Mutational analysis of a minibinder against a Kurthia XRE family regulator

The target is an XRE family transcriptional regulator from Kurthia, or possibly one domain of it. The site is a largely helical surface with adjoining loops, mixing charged and hydrophobic side chains.

Target sequence: MNREEIIQIVSEKIKLIRTENSYTQDQMADIVGISKKTLVQIEKQRIACGWNVAVTICALFRDSTILQNVMGGDPLEVIELTAHDCITRPMKTTPNTNVWWKTLEETTAYRLQQNLLSHHYRIVDTEGFRIFTSFDEPLTRDHYAKIQ

Starting sequence of the 72-residue binder: DEEDDDDEEEREFLKQFKRMLEIFEEIMKEAGPDQQKQIREMFKKLKKMYLLAMEEDEEDDEDDEEEEEEEQ

Modelled complex:
Amino acid sequence: MNREEIIQIVSEKIKLIRTENSYTQDQMADIVGISKKTLVQIEKQRIACGWNVAVTICALFRDSTILQNVMGGDPLEVIELTAHDCITRPMKTTPNTNVWWKTLEETTAYRLQQNLLSHHYRIVDTEGFRIFTSFDEPLTRDHYAKIQ
Amino acid sequence: DEEDDDDEEEREFLKQFKRMLEIFEEIMKEAGPDQQKQIREMFKKLKKMYLLAMEEDEEDDEDDEEEEEEEQ
Repeated sequence: MNREEIIQIVSEKIKLIRTENSYTQDQMADIVGISKKTLVQIEKQRIACGWNVAVTICALFRDSTILQNVMGGDPLEVIELTAHDCITRPMKTTPNTNVWWKTLEETTAYRLQQNLLSHHYRIVDTEGFRIFTSFDEPLTRDHYAKIQ
Repeated sequence: DEEDDDDEEEREFLKQFKRMLEIFEEIMKEAGPDQQKQIREMFKKLKKMYLLAMEEDEEDDEDDEEEEEEEQ
């Protein structure tokens, strides 16, 4: 999943995210930092949002059921991986998002998984921590082999 | 011209919904039985939210028109 795909996803779902939160167009425009006219144009699919708007939406609405169900759980993880080769900071996984992850390989200590929606990879430990994630499969598999 | 705008919005919503169905079908091929059940339930919720958002949008358009008239 790349920037262009994320922009398309957010542009298509921005109205759903607004109505999920029961915000008016005036309220949502103020929250996101754009004009009401711009928001209406995006919601009517006349224009796409900018990258900065897409990132703002993913940050401020990270817990949105809409975003989680189209980006594979954590929209900020996906956004971060568009800028960086990998994330190595351990983070506790959220159980309700585990449905979006397919296990490719498993050892007694670790699981190598791929996201069904974003297609990025992660390594999780037995305590439920994601200890490595990347869009780069060779990079992730090399790390998976090293930490055994 | 005005008819084209309303028809285009509905066609765009239907196109987005069709793309969601295609993504759903692809995911179901890769998902295990327990995942398939959970994904199916999540898709039903997403579909319902989509339909509700279409109805809400019509109300917002009316409010916008009233505000513009008052400013003139």

All structures and outcomes here are inferred from computational predictions rather than measured. Each step mutates the binder and is compared with the parent sequence, the best design up to that point.

1. L46I, D61A and D64N leave predicted binding essentially unchanged. In binder helix 2, residue 46 trades packing against target I66 for target N69, while loop positions 61 and 64 make no lasting contact in either form. The mutations are set aside.

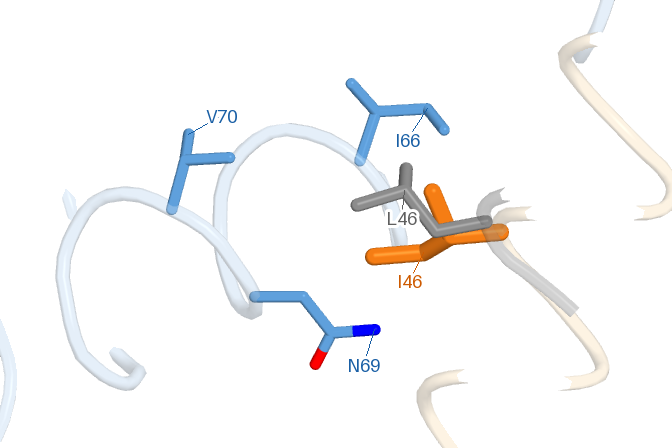
L46I near target I66, N69 and V70, with the old side chain gray, the new one orange and target residues blue. Dashes in these pictures mark polar contacts in a single prediction; the text goes by what most predictions agree on, which may be fewer bonds.

2. E9S, Q38M and A53L are computed to be neutral and are not kept. Binder S9 gives up a marginal contact with target K44, and M38 rests on target V99 as glutamine did. L53 reaches target L16 but loses a backbone hydrogen bond to target K15, possibly an even exchange.

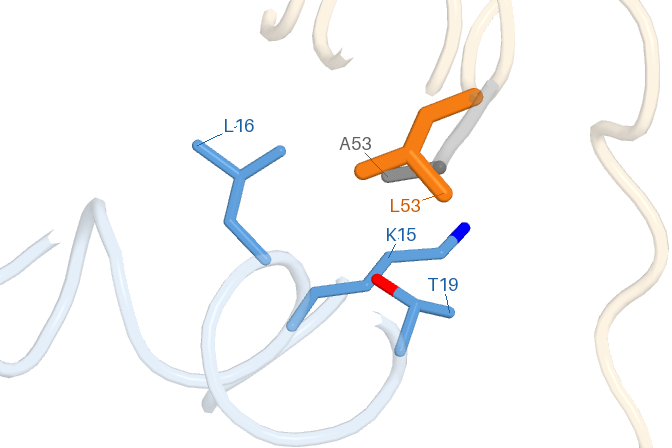
A53L with target K15, L16 and T19.

3. E30L and Q35L are predicted to diminish binding and are discarded. Binder E30 only grazed target K102 and L116, but Q35 hydrogen-bonded to the backbone of target V99 and W101, which a leucine side chain cannot do. That loss is a plausible cause, although the variant's placement is too uncertain to interpret.

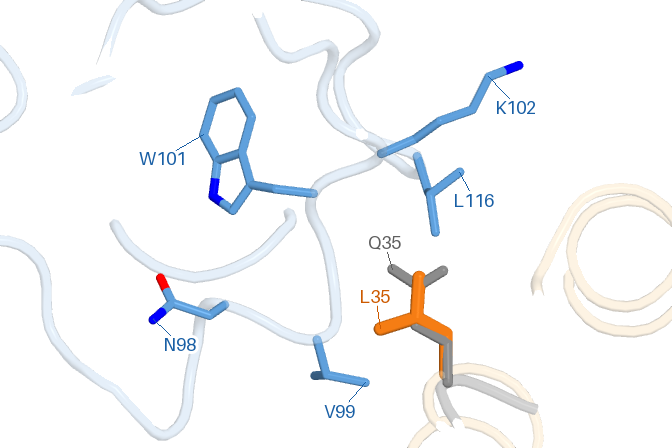
Q35L, superposed on the earlier design's pose, with target N98, V99, W101, K102 and L116.

4. With E68R, the modelled interaction holds steady. Neither charge engages the target from this position in binder helix 3, and the parent sequence stands.

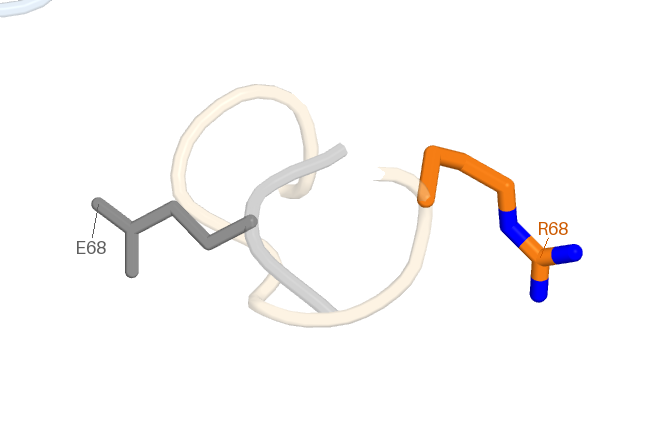
E68R, with the old binder superposed on the new pose and no target residue near enough to draw.

5. E9A and M54Y bring neither a predicted gain nor a loss, and are dropped. Like serine, alanine at binder position 9 makes no lasting contact with target K44, and position 54 remains unengaged despite its aromatic ring.

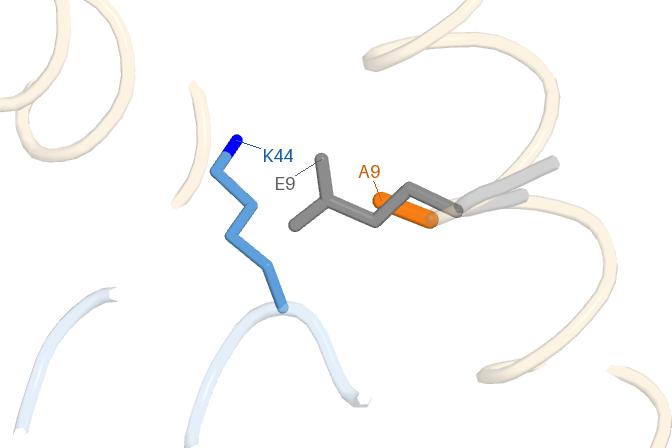
E9A with target K44.

6. E9V and K15R are predicted to boost binding and enter the parent sequence. In binder helix 1, V9 packs against target K44, presumably using the lysine's hydrocarbon stem, whereas R15 has no stable partner. Valine is the likelier contributor, but it is not tested alone, and binder E30 also gains a salt bridge to target K102.

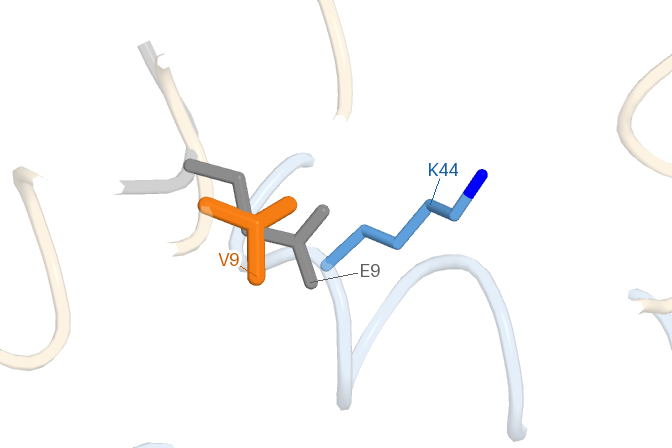
E9V with target K44.

7. E69D has no appreciable computed effect and is not retained. It shortens an acidic side chain in binder helix 3 that has no persistent target contact.

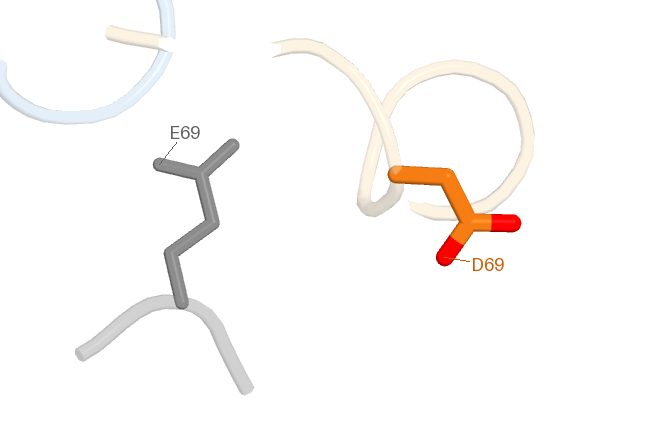
E69D, with the old binder superposed on the new pose and no target residue near enough to draw.

8. R19E and M49V are computed to be favorable, and both are carried forward. Binder residue 19 loses its salt bridge to target E12. Binder V49 keeps methionine's contacts with target E20 and I66 but exchanges T65 for L16 and T19. The pose also shifts: binder Q16 and Q38 gain hydrogen bonds to target K13 and the N96 backbone, while the E30 salt bridge and the Q35 bond to target V99 disappear. The compact valine may permit a better seating, though the two mutations cannot be separated.

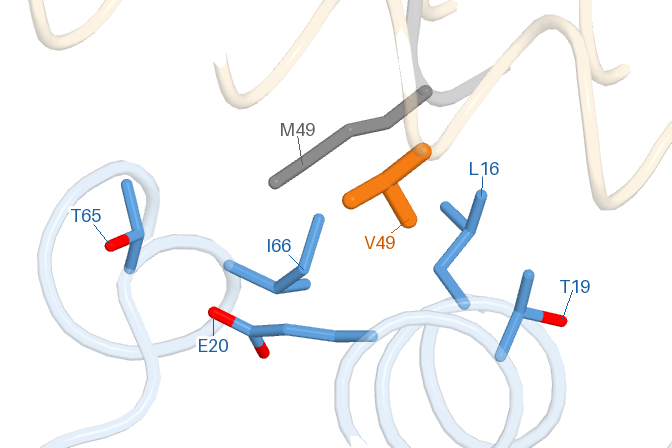
M49V with target L16, T19, E20, T65 and I66.

9. E59Q leaves the modelled interaction as it was. The charge removed from binder helix 2 has no steady target partner, and the parent sequence is unchanged.

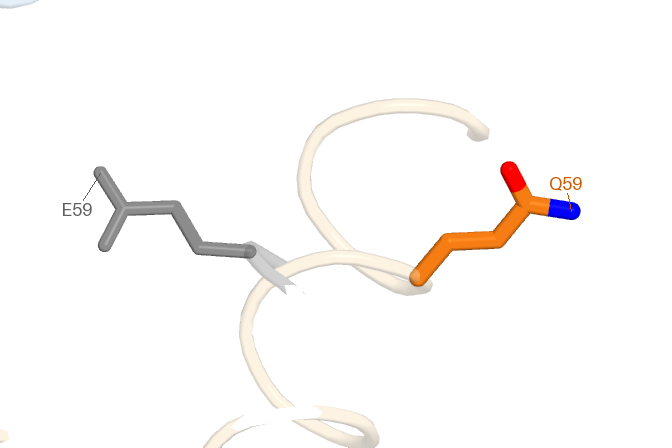
E59Q, with the old binder superposed on the new pose and no target residue near enough to draw.

10. E8R is predicted to stabilize the complex and joins the parent sequence. Where glutamate was unengaged, arginine hydrogen-bonds to the backbone of target K44, probably through its long reach and donor-rich tip. Binder V9 and M20 also gain packing against target Q45 and N69, respectively. Here the benefit traces to a single mutation.

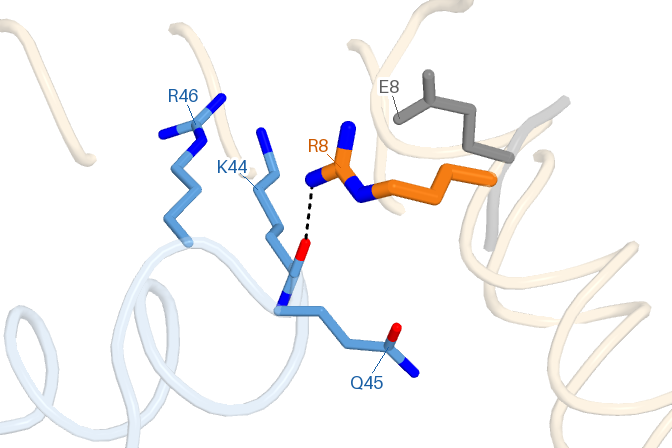
E8R with target K44, Q45 and R46.

11. F13L and Q38V make little difference to predicted binding and are not adopted. Binder L13 keeps the contact with target L16 but loses K15, and V38 still touches target N96 without the hydrogen bond. A new salt bridge between binder D5 and target K44 may offset these losses.

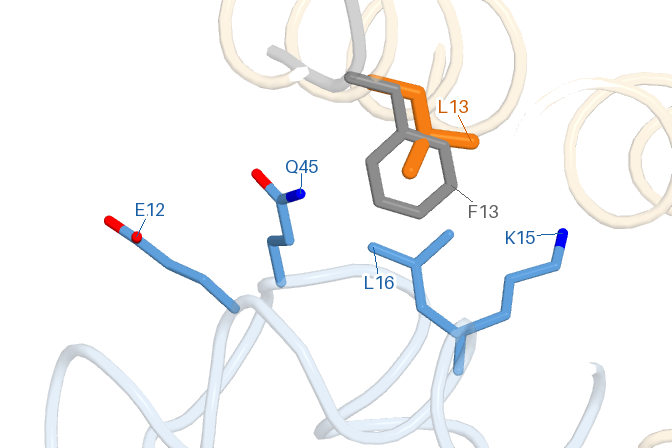
F13L with target E12, K15, L16 and Q45.

12. With E12S, I39L and D57L, the modelled interaction gets stronger, and all three are kept. Binder E12 lay close to the target's own E12; serine removes this like-charge pairing and hydrogen-bonds to target Q45. Binder positions 39 and 57, both unengaged in the parent sequence, now pack against target V99 and K15, respectively, and binder E56 gains a salt bridge to that lysine. Relief of repulsion and added nonpolar contact could both contribute.

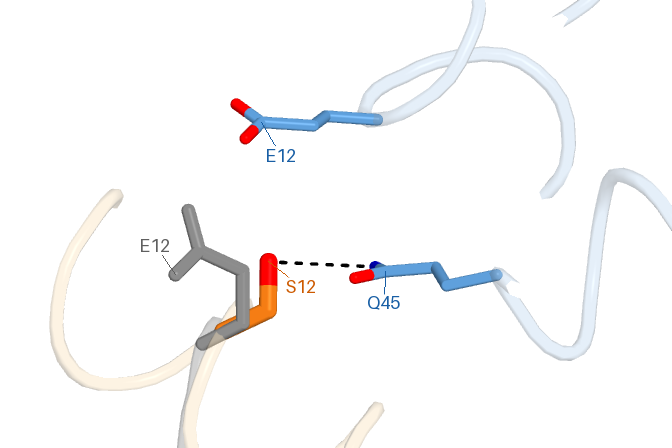
E12S in the binder with target E12 and Q45.

13. L46S is computed to be neutral, so leucine stays. Packing against target T65, I66 and N69 gives way to a hydrogen bond with N69, which may compensate. Together with step 1, this suggests a tolerant position.

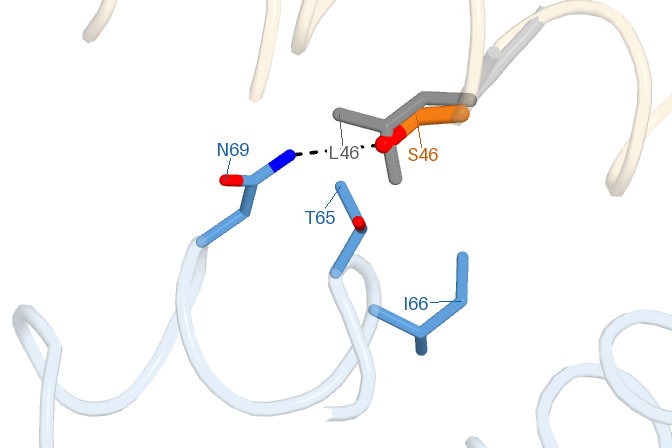
L46S with target T65, I66 and N69.

14. R8I, Q16N and E66D produce a predicted loss and are rejected. Binder I8 cannot make arginine's hydrogen bond to the target K44 backbone, and the shorter N16 bonds to target E12 instead of K13. Binder position 66 stays out of contact. Losing arginine is a credible cause given step 10, but N16 may share responsibility.

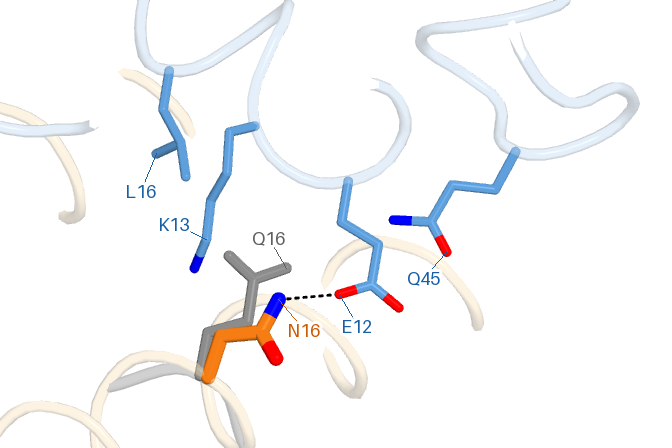
Q16N with target E12, K13, L16 and Q45.

15. E3G and A31V, both in binder loops, do not appreciably alter predicted binding. Position 3 remains unengaged and V31 merely brushes target V99. Neither is carried forward.

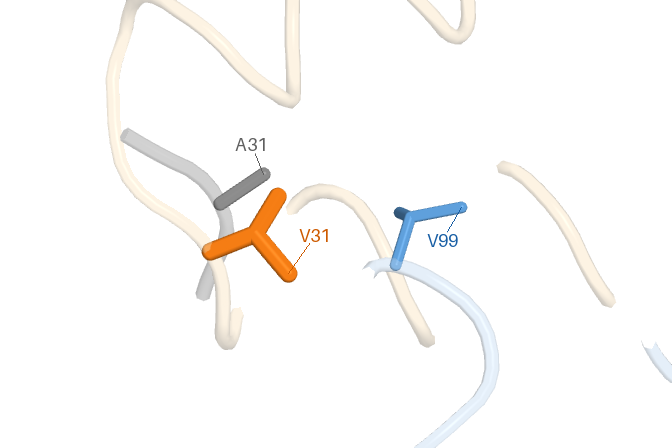
A31V with target V99.

16. R8K, M42F and Y50W are predicted to destabilize the complex severely and are discarded. Binder K8 bonds to the backbone of target Q45 instead of K44, and W50 retains packing against target L16 but loses tyrosine's hydrogen bond to target K13. Binder F42 adds target Q68 and N69 to its contacts with T65 and W100, while binder F24 loses N69. Crowding by the larger rings and altered hydrogen bonding are both possible explanations, and no mutation can be singled out.

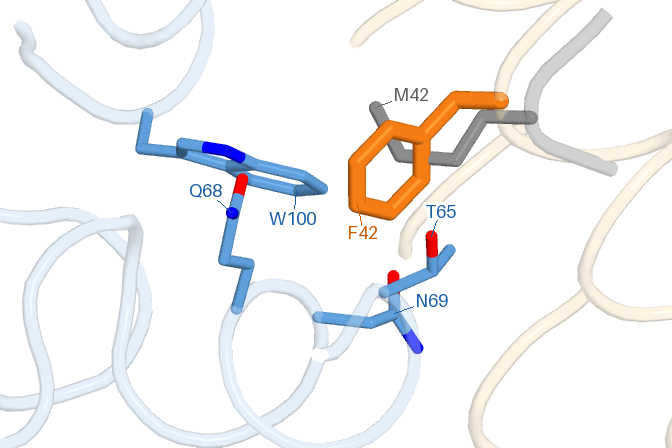
M42F with target T65, Q68, N69 and W100.

17. F13V is computed to be unfavorable, and phenylalanine is retained. Binder residue 13 loses its packing against target K15 and L16, and binder E56 comes near the like-charged target E43. Since leucine still touches L16 and is tolerated in step 11, valine is probably too short for this patch.

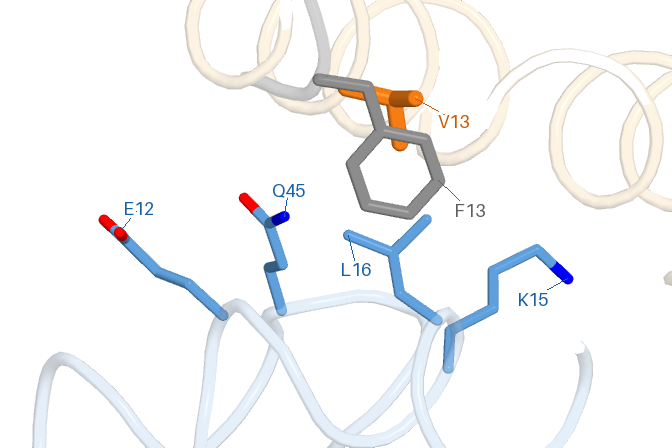
F13V with target E12, K15, L16 and Q45.

The best design is that of step 12, which carries E8R, E9V, E12S, K15R, R19E, I39L, M49V and D57L. Its interface is modelled with confidence, and its predicted binding is far stronger than that of the starting design.

Final sequence: DEEDDDDRVERSFLRQFKEMLEIFEEIMKEAGPDQQKQLREMFKKLKKVYLLAMEELEEDDEDDEEEEEEEQ

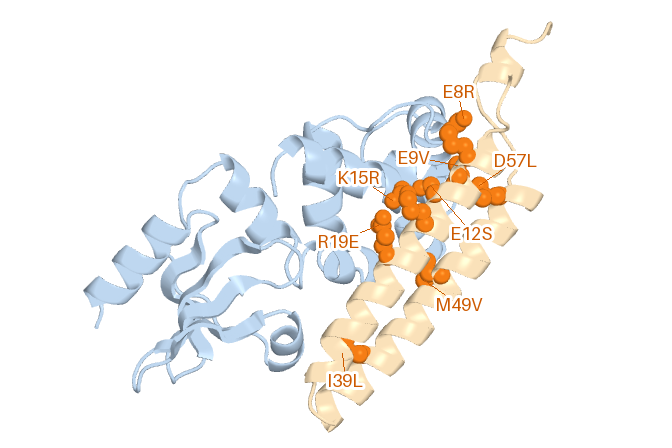
The final complex, with the target pale blue, the binder pale orange and side chains that differ from the start as orange spheres.

Along binder helix 1, the predictions favor arginine at position 8 to reach the target K44 backbone, and a hydrophobic side chain long enough to meet target L16 at position 13. These two preferences rest on single mutations. Combined mutations also support valine at 9 against target K44 and Q45, and a small, uncharged hydrogen-bonding residue at 12. In the final model, binder R15 pairs with target E12, and Q16 bonds to target K13.

Along binder helix 2, the predictions favor aliphatic residues: leucine at 39 against target V99, valine at 49 among target L16, T19, E20 and I66, and leucine at 57 against target K15. Binder F24, I27 and M42 pack against target W100, Y50 offers a hydroxyl to target K13, and E56 pairs with target K15 and R18. Positions 38 and 46 accept some variety, and the lone mutations in helix 3 have no evident effect.

The models argue against shortening position 13 to valine. With less certainty, because the evidence comes from combinations, they also disfavor an acid at 12 beside the target's glutamate, replacing R8 or Q16, placing leucines at 30 and 35, and introducing larger rings at 42 and 50.